Student: Here is a 94-residue minibinder against protein/nucleic acid deglycase 3 from Clostridiaceae.

The starting design: SEYFDIMVSFLRVLQARMRRLARQPGTAALRTDIRYYRRVMRGLYARSSRAQRRELRRLLADFMRSVKGSELLGRGLREAQRDLAEVDRHSPHN

The target: MKNVLVFLAEGFEEIEAVTIVDLLRRADINCKTISITSKREVMGAHGVPFVADMLFDEKICMEAVGLVLPGGMPGTVNLQNHAGLTKVLEQFYKQNKFIGAICAAPMIFGKLGFLKDKKATIYPGMEENLKGAKCSTDIVCYDGNIMTSRAPGTAMAFGLKLIEVFADEKKAKEVKEALVY

Structure prediction before any mutation:
Amino acid sequence: MKNVLVFLAEGFEEIEAVTIVDLLRRADINCKTISITSKREVMGAHGVPFVADMLFDEKICMEAVGLVLPGGMPGTVNLQNHAGLTKVLEQFYKQNKFIGAICAAPMIFGKLGFLKDKKATIYPGMEENLKGAKCSTDIVCYDGNIMTSRAPGTAMAFGLKLIEVFADEKKAKEVKEALVY
Amino acid sequence: SEYFDIMVSFLRVLQARMRRLARQPGTAALRTDIRYYRRVMRGLYARSSRAQRRELRRLLADFMRSVKGSELLGRGLREAQRDLAEVDRHSPHN
């Protein structure tokens, strides 16, 4: 089973989460949404509820091919404060497995010390949170196994880059054209 | 607390962005930021201690004073003030 996991916390950014999931599934990439709360229903930052595919489970997360963190506030802080997710992120970083974050969520990688000497980006105004990174304003940064992006407006580009990584450039172009993007 | 400090820092990022948007033509981006600011502020306030609530009321009042030249932003921030008052009426701190 080769799942890319998208993590949902109370206050997650709806555009980012849905765009990532929608694009990955259009590309026939296995993608599951994980609620880090006690229930599958998760309220977005702008009041749009979402029903996650499953609850957080460390074993399932460790078996994933990639972990993806949508932004949003308080969603980002709620992800950052989840001890189980932190543990899984640290293992993925140690094993050079894929981790991605968009909007405010790259601050989580900064706090964990993952971004030292790496090209990375984040929501404008939050750059101090990229502890030790080579801060960039590129709409998507991909350095080593770490991908970062900036905002809901960059979610499409971020999702297309995920398709490149987990499938290939041809598939990403096909999906982009199918979306009239 | 760390949670509170991070959320206040984010509110200040939104305040800076709304100041810039208020000086630009068009209202869609500013309206979106106002709604988001109100939701974030209300949510944080509801879970905050009495001392933290005082700090948030001051943060909002200071911001309101700094942006008196924008009717749209001014109206939105007055609505934010009402949000906080409503929480006080329905909170264990009332």

How does the binder sit?

Tutor: All structures and outcomes here are computed rather than measured. On the binder's first helix, Y3 rests on target V77, I6 on target V77 and M107, and M7 on target M73, P74 and V77. Further along, F10 meets target M73, and V13 meets target Y123.

On the second helix, Y36 lies against target A45 and H46 and hydrogen-bonds to the backbone of target M73. Binder R39 touches target H46 and hydrogen-bonds to the backbone of target A45. Binder E2, in a loop, forms a salt bridge with target K111.

Student: If we introduce the replacements E2Q, V13A and R39Q, should we expect the binder to improve?

Tutor: No, expect a large decline from the baseline, meaning the best design so far. This mutant has no reliable pose, so its new contacts are unknown. It removes the charge facing target K111, trims the side chain on target Y123 and shortens the one reaching target A45. Any of these could contribute.

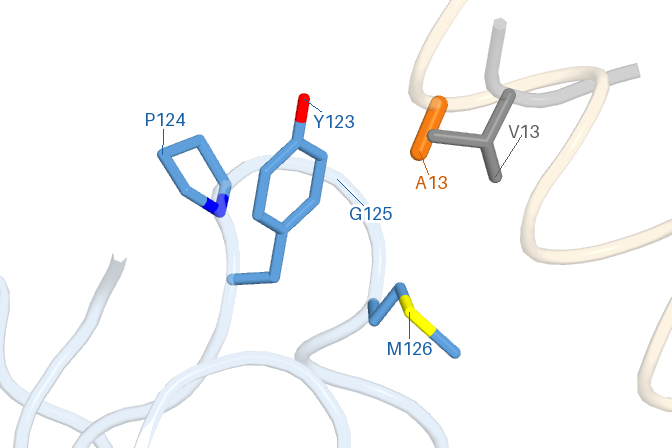
Binder V13A beside target Y123, P124, G125 and M126, with the old side chain gray, the new one orange and target residues blue. These views use one predicted model apiece and draw its polar contacts as dashes; a bond that most other predictions lack is treated as absent in the text.

Student: How would you rate E2W, I6R and R39N together?

Tutor: Very harmful, most likely. The mutant cannot be placed with confidence. Arginine brings a charge to where I6 meets the nonpolar target V77 and M107, which may be costly, but the side chains bonding to target K111 and A45 change too.

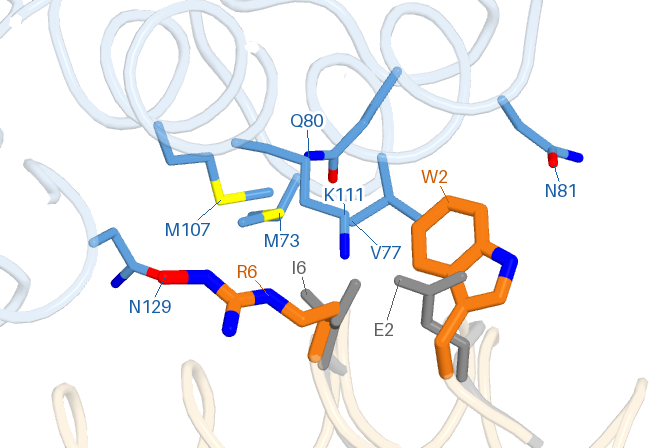
Binder I6R and E2W, with target residues including V77, Q80, M107 and K111.

Student: What do R17I, Y36M and R39V do to affinity?

Tutor: They are predicted to lower it sharply, and no dependable pose emerges. Binder R17 only grazes target Y123, whereas Y36 and R39 both bond to the target's backbone. Methionine and valine side chains cannot donate such hydrogen bonds, a plausible but unisolated cause.

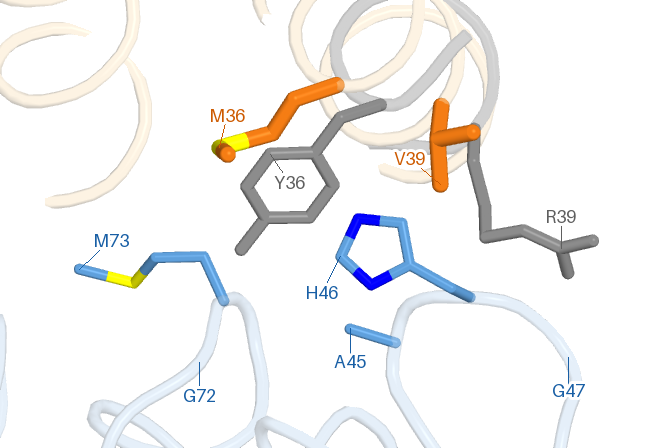
Binder Y36M and R39V near target A45, H46 and M73.

Student: How would you characterise the outcome of K68R?

Tutor: Predicted binding is essentially unchanged. Neither lysine nor arginine makes a lasting target contact from this binder loop, and the charge is conserved. The baseline keeps K68.

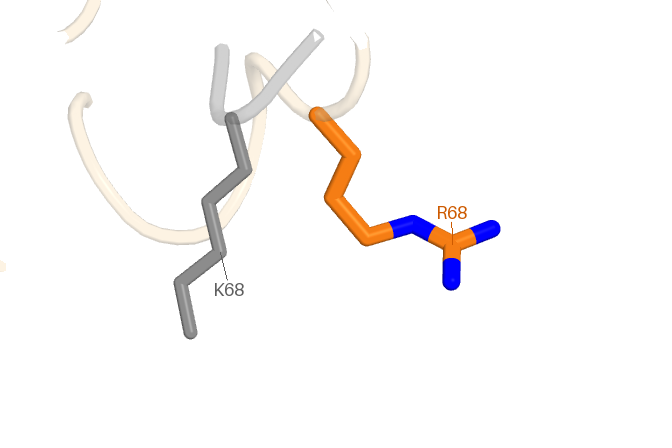
Binder K68R, with no target residue close enough to draw.

Student: How does the mutant with E2N, Y36H and R39K compare with the baseline?

Tutor: It is expected to bind about as well. N2 loses the salt bridge to target K111, H36 only brushes target H46, and K39 lies against target A45 and H46. Both hydrogen bonds to the target's backbone disappear, so neither they nor the salt bridge seem indispensable. Keeping a ring at 36 and a positive charge at 39 may suffice. The baseline stays.

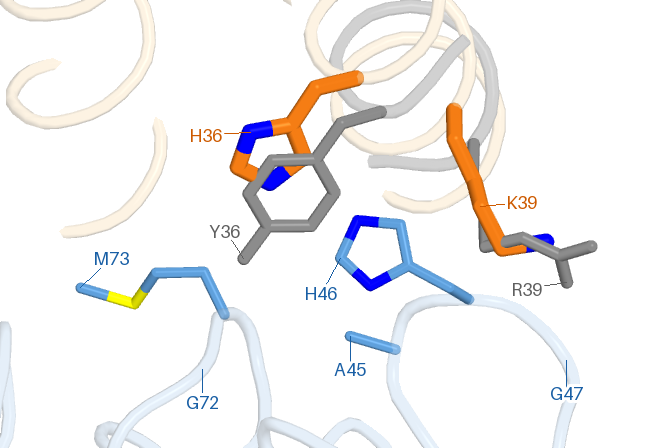
Binder R39K and Y36H beside target A45, H46 and M73.

Student: Is the effect of E2L, M7W and Y36F on affinity positive, negative or null?

Tutor: Strongly negative in the prediction, with no trustworthy placement. Flexible M7 fits against target M73, P74 and V77, where a rigid tryptophan may be too large. The charge of E2 and the hydroxyl of Y36 go as well, so crowding is only one candidate.

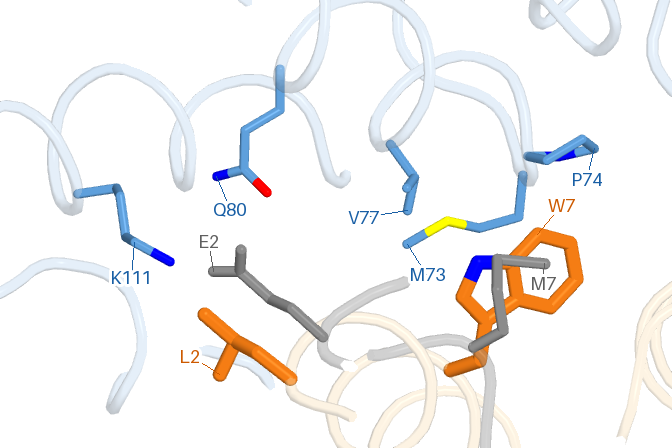
Binder M7W and E2L, with target M73, P74, V77 and K111.

Student: Should we expect an improvement from E2L, Y3Q and F10Y?

Tutor: No, expect a steep decline. The pose is uncertain, leaving only the old contacts to reason from. Y3Q takes an aromatic ring away from target V77, and F10Y adds a hydroxyl to the ring on target M73. Either could disturb nonpolar packing.

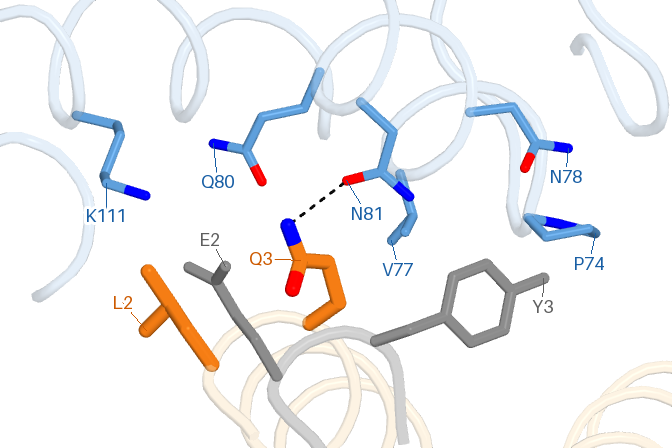
Binder Y3Q and E2L near target P74, V77, N78 and K111.

Student: How would you rate M18L?

Tutor: Neutral, most likely. Neither side chain at this first-helix position holds a target contact. Binder Y36 loses its hydrogen bond to the backbone of target M73, again suggesting that this bond is dispensable. The replacement is not kept.

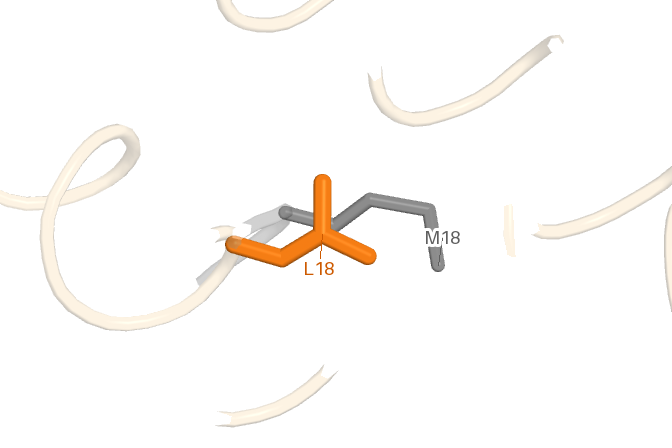
Binder M18L, with no target residue near enough to appear.

Student: What does F10N do to affinity?

Tutor: It greatly lowers predicted affinity, and the mutant finds no convincing pose. Here a single replacement is responsible. Phenylalanine offers target M73 a broad nonpolar face, and small, polar asparagine presumably cannot stand in for it.

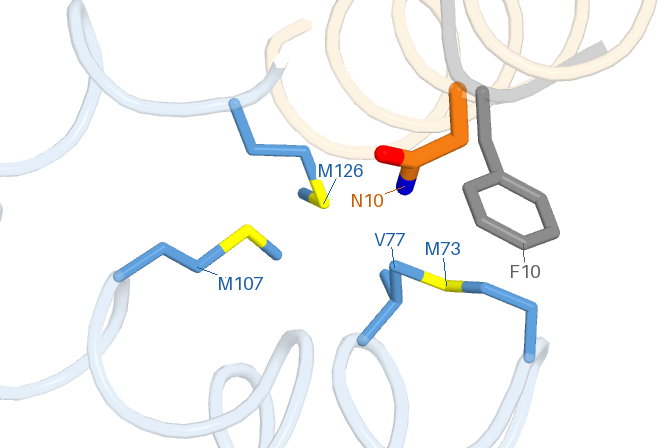
Binder F10N among target M73, V77, M107 and M126.

Student: How would you characterise I6D?

Tutor: Binding is predicted to improve. D6 still rests on target V77 and, while giving up target M107, gains a hydrogen bond to target Q80. Binder Y3 also gains one to target N78. Position 6 seems to lie at the polar edge of a nonpolar patch, where aspartate can both pack and accept a bond from glutamine. This mutant becomes the baseline.

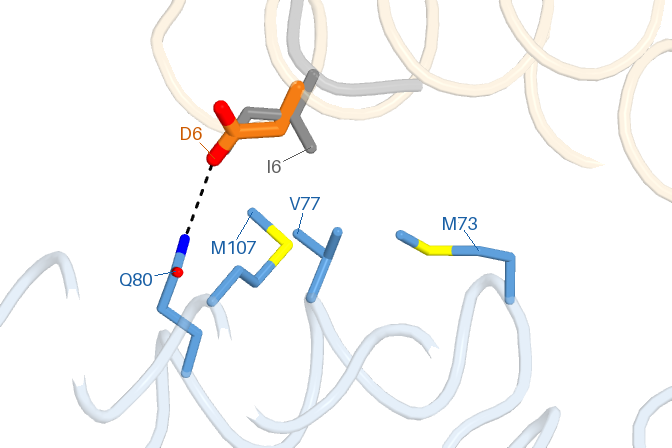
Binder I6D beside target M73, V77, Q80 and M107.

Student: How does the D6G mutant bind compared with that baseline?

Tutor: Much more weakly, by prediction. Glycine scarcely reaches target V77, the bond to target Q80 is gone, and binder Y3 loses its bond to target N78. Glycine's flexibility may also destabilise the helix. D6 stays.

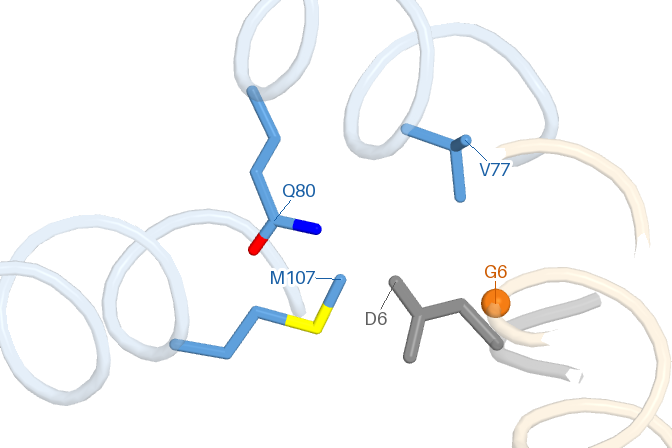
Binder D6G with target V77, Q80 and M107.

Student: Is the effect of E2S, V40L and K68N positive, negative or null?

Tutor: Positive, as modelled. On the second helix, V40 hardly reaches target M73, while the longer L40 settles against it. Binder F10 also gains contact with target Y123. S2 gives up the salt bridge to target K111, position 68 remains without a stable contact, and Y3 loses its bond to target N78. Better nonpolar packing through leucine is a reasonable inference, though no mutant isolates it. All three replacements enter the baseline.

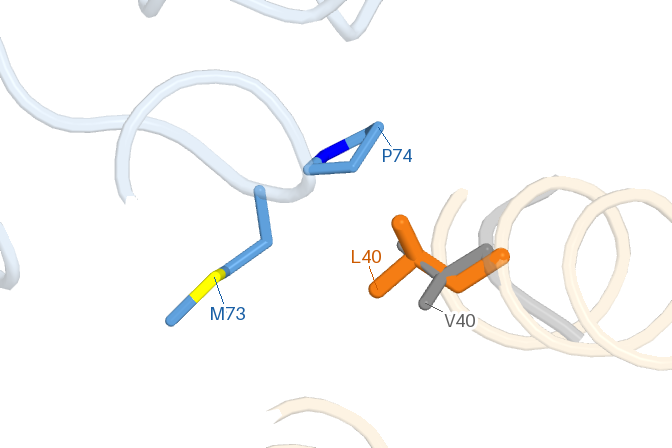
Binder V40L next to target M73 and P74.

Student: If we introduce R12K, should the binder improve?

Tutor: No, expect no meaningful change. Position 12 is on the first helix, but neither positively charged side chain engages the target consistently. The baseline keeps R12.

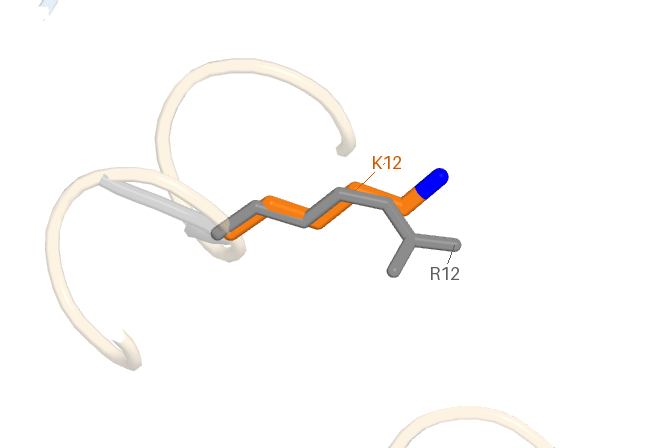
Binder R12K, with no target residue within drawing range.

Student: How would you rate Y3E, F10L and R39Q?

Tutor: Very harmful, most likely, and the bound arrangement is unresolved. In the baseline, F10 spans target M73, Y123 and M126, which leucine may be too small to cover. However, the ring on target V77 and the arginine reaching target A45 also go, so the damage cannot be assigned to one replacement.

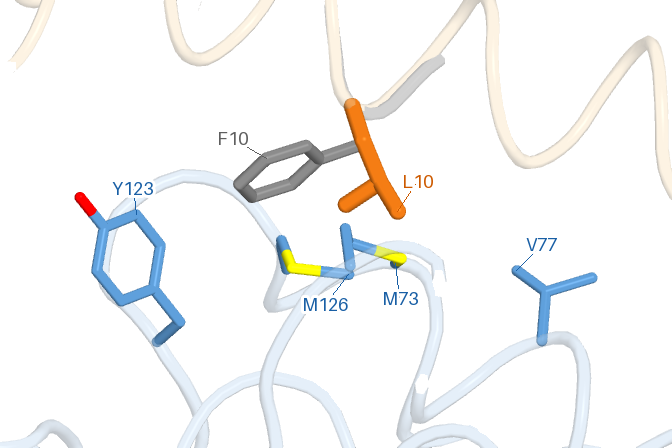
Binder F10L, with the mutant laid onto the earlier design's pose, near target M73, V77, Y123 and M126.

Student: What do D6S, M7A and R39Y do to affinity?

Tutor: They lower the computed affinity substantially. S6 keeps the bond to target Q80 and contact with target M107, but leaves target V77. A7 merely skims that valine, where M7 covers target M73, P74 and V77. Y39 trades the bond to target A45 for contact with target P74.

Elsewhere, binder Y3 comes off target V77 and Y36 off target H46, while binder S9 and R17 gain hydrogen bonds to target N129 and Y123, respectively. The new bonds apparently cannot make up for the lost packing.

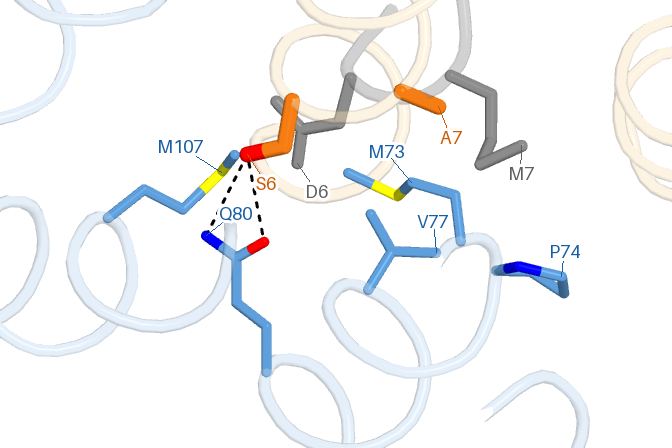
Binder D6S and M7A among target M73, P74, V77, Q80 and M107.

Student: How would you characterise R23A?

Tutor: Expected binding is about the same. Neither arginine nor alanine has a persistent target partner at this first-helix position, which probably explains why losing the charge matters little. It is not carried forward.

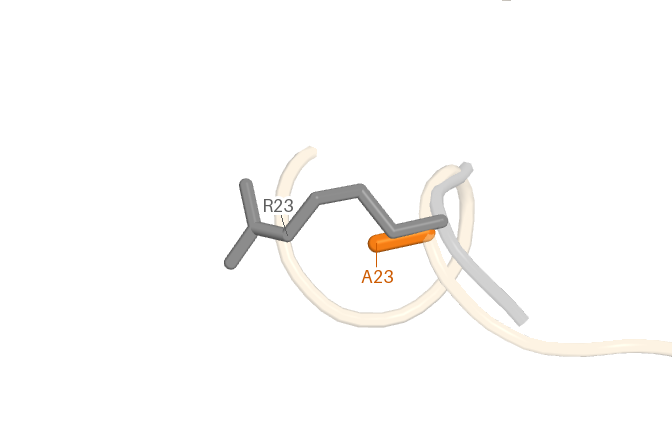
Binder R23A, with no target residue close enough to show.

Student: How does the D6I mutant compare with the baseline?

Tutor: It is predicted to bind more weakly. In this background both residues contact target V77 and M107, but isoleucine cannot hydrogen-bond to target Q80. A new contact between binder Y3 and target P74 does not compensate. This supports the idea that aspartate's advantage is combining packing with that bond, and D6 stays.

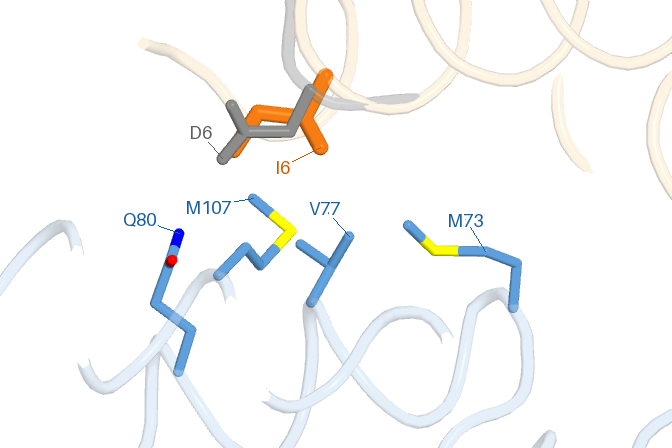
Binder D6I beside target M73, V77, Q80 and M107.

Student: Is the effect of R17Q positive, negative or null?

Tutor: Essentially null, by prediction. On the first helix, Q17 forms a hydrogen bond to target Y123, which R17 only grazes. That bond may simply replace one to water, but the contacts alone don't explain the lack of gain. The baseline is unchanged.

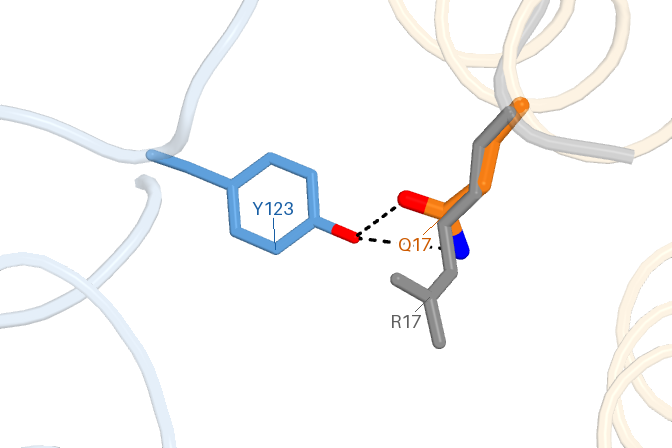
Binder R17Q next to target Y123.

Student: Which design is best overall?

Tutor: The one carrying E2S, I6D, V40L and K68N. It is predicted to bind far better than the start, with a confidently modelled interface.

Its sequence: SSYFDDMVSFLRVLQARMRRLARQPGTAALRTDIRYYRRLMRGLYARSSRAQRRELRRLLADFMRSVNGSELLGRGLREAQRDLAEVDRHSPHN

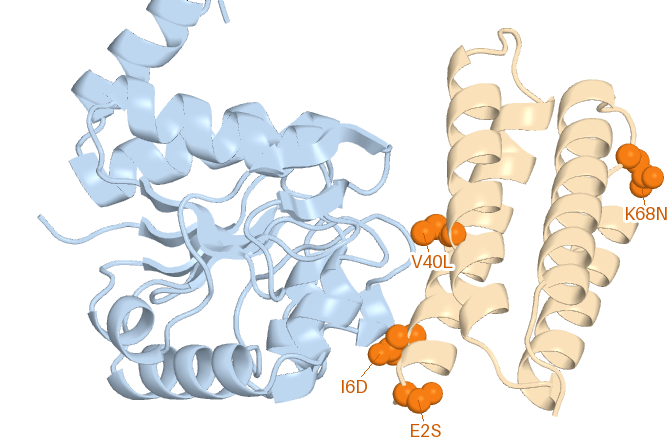
The whole final complex, with the target pale blue, the binder pale orange and side chains that differ from the start as orange spheres.

Student: So what does this target want from a binder?

Tutor: The predictions favor nonpolar coverage around target M73 and V77, with a hydrogen bond at the edge. The clearest evidence is for binder F10, an aromatic ring across target M73, Y123 and M126, and binder D6, which packs while bonding to target Q80.

Evidence elsewhere comes from combined replacements and is less certain. It favors an aromatic Y3 on target V77, a flexible M7 across target M73, P74 and V77, a nonpolar V13 against target Y123, G125 and M126, and an L40 long enough to reach target M73. Near target A45 and H46, it favors a polar ring at binder position 36 and a positive side chain at 39. The salt bridge from position 2 appears optional, and the single replacements at 12, 17, 18, 23 and 68 change little.

The predictions argue against asparagine at 10, against glycine or a return to isoleucine at 6, and, more tentatively, against much larger or smaller side chains at 7 or trading central packing for extra hydrogen bonds.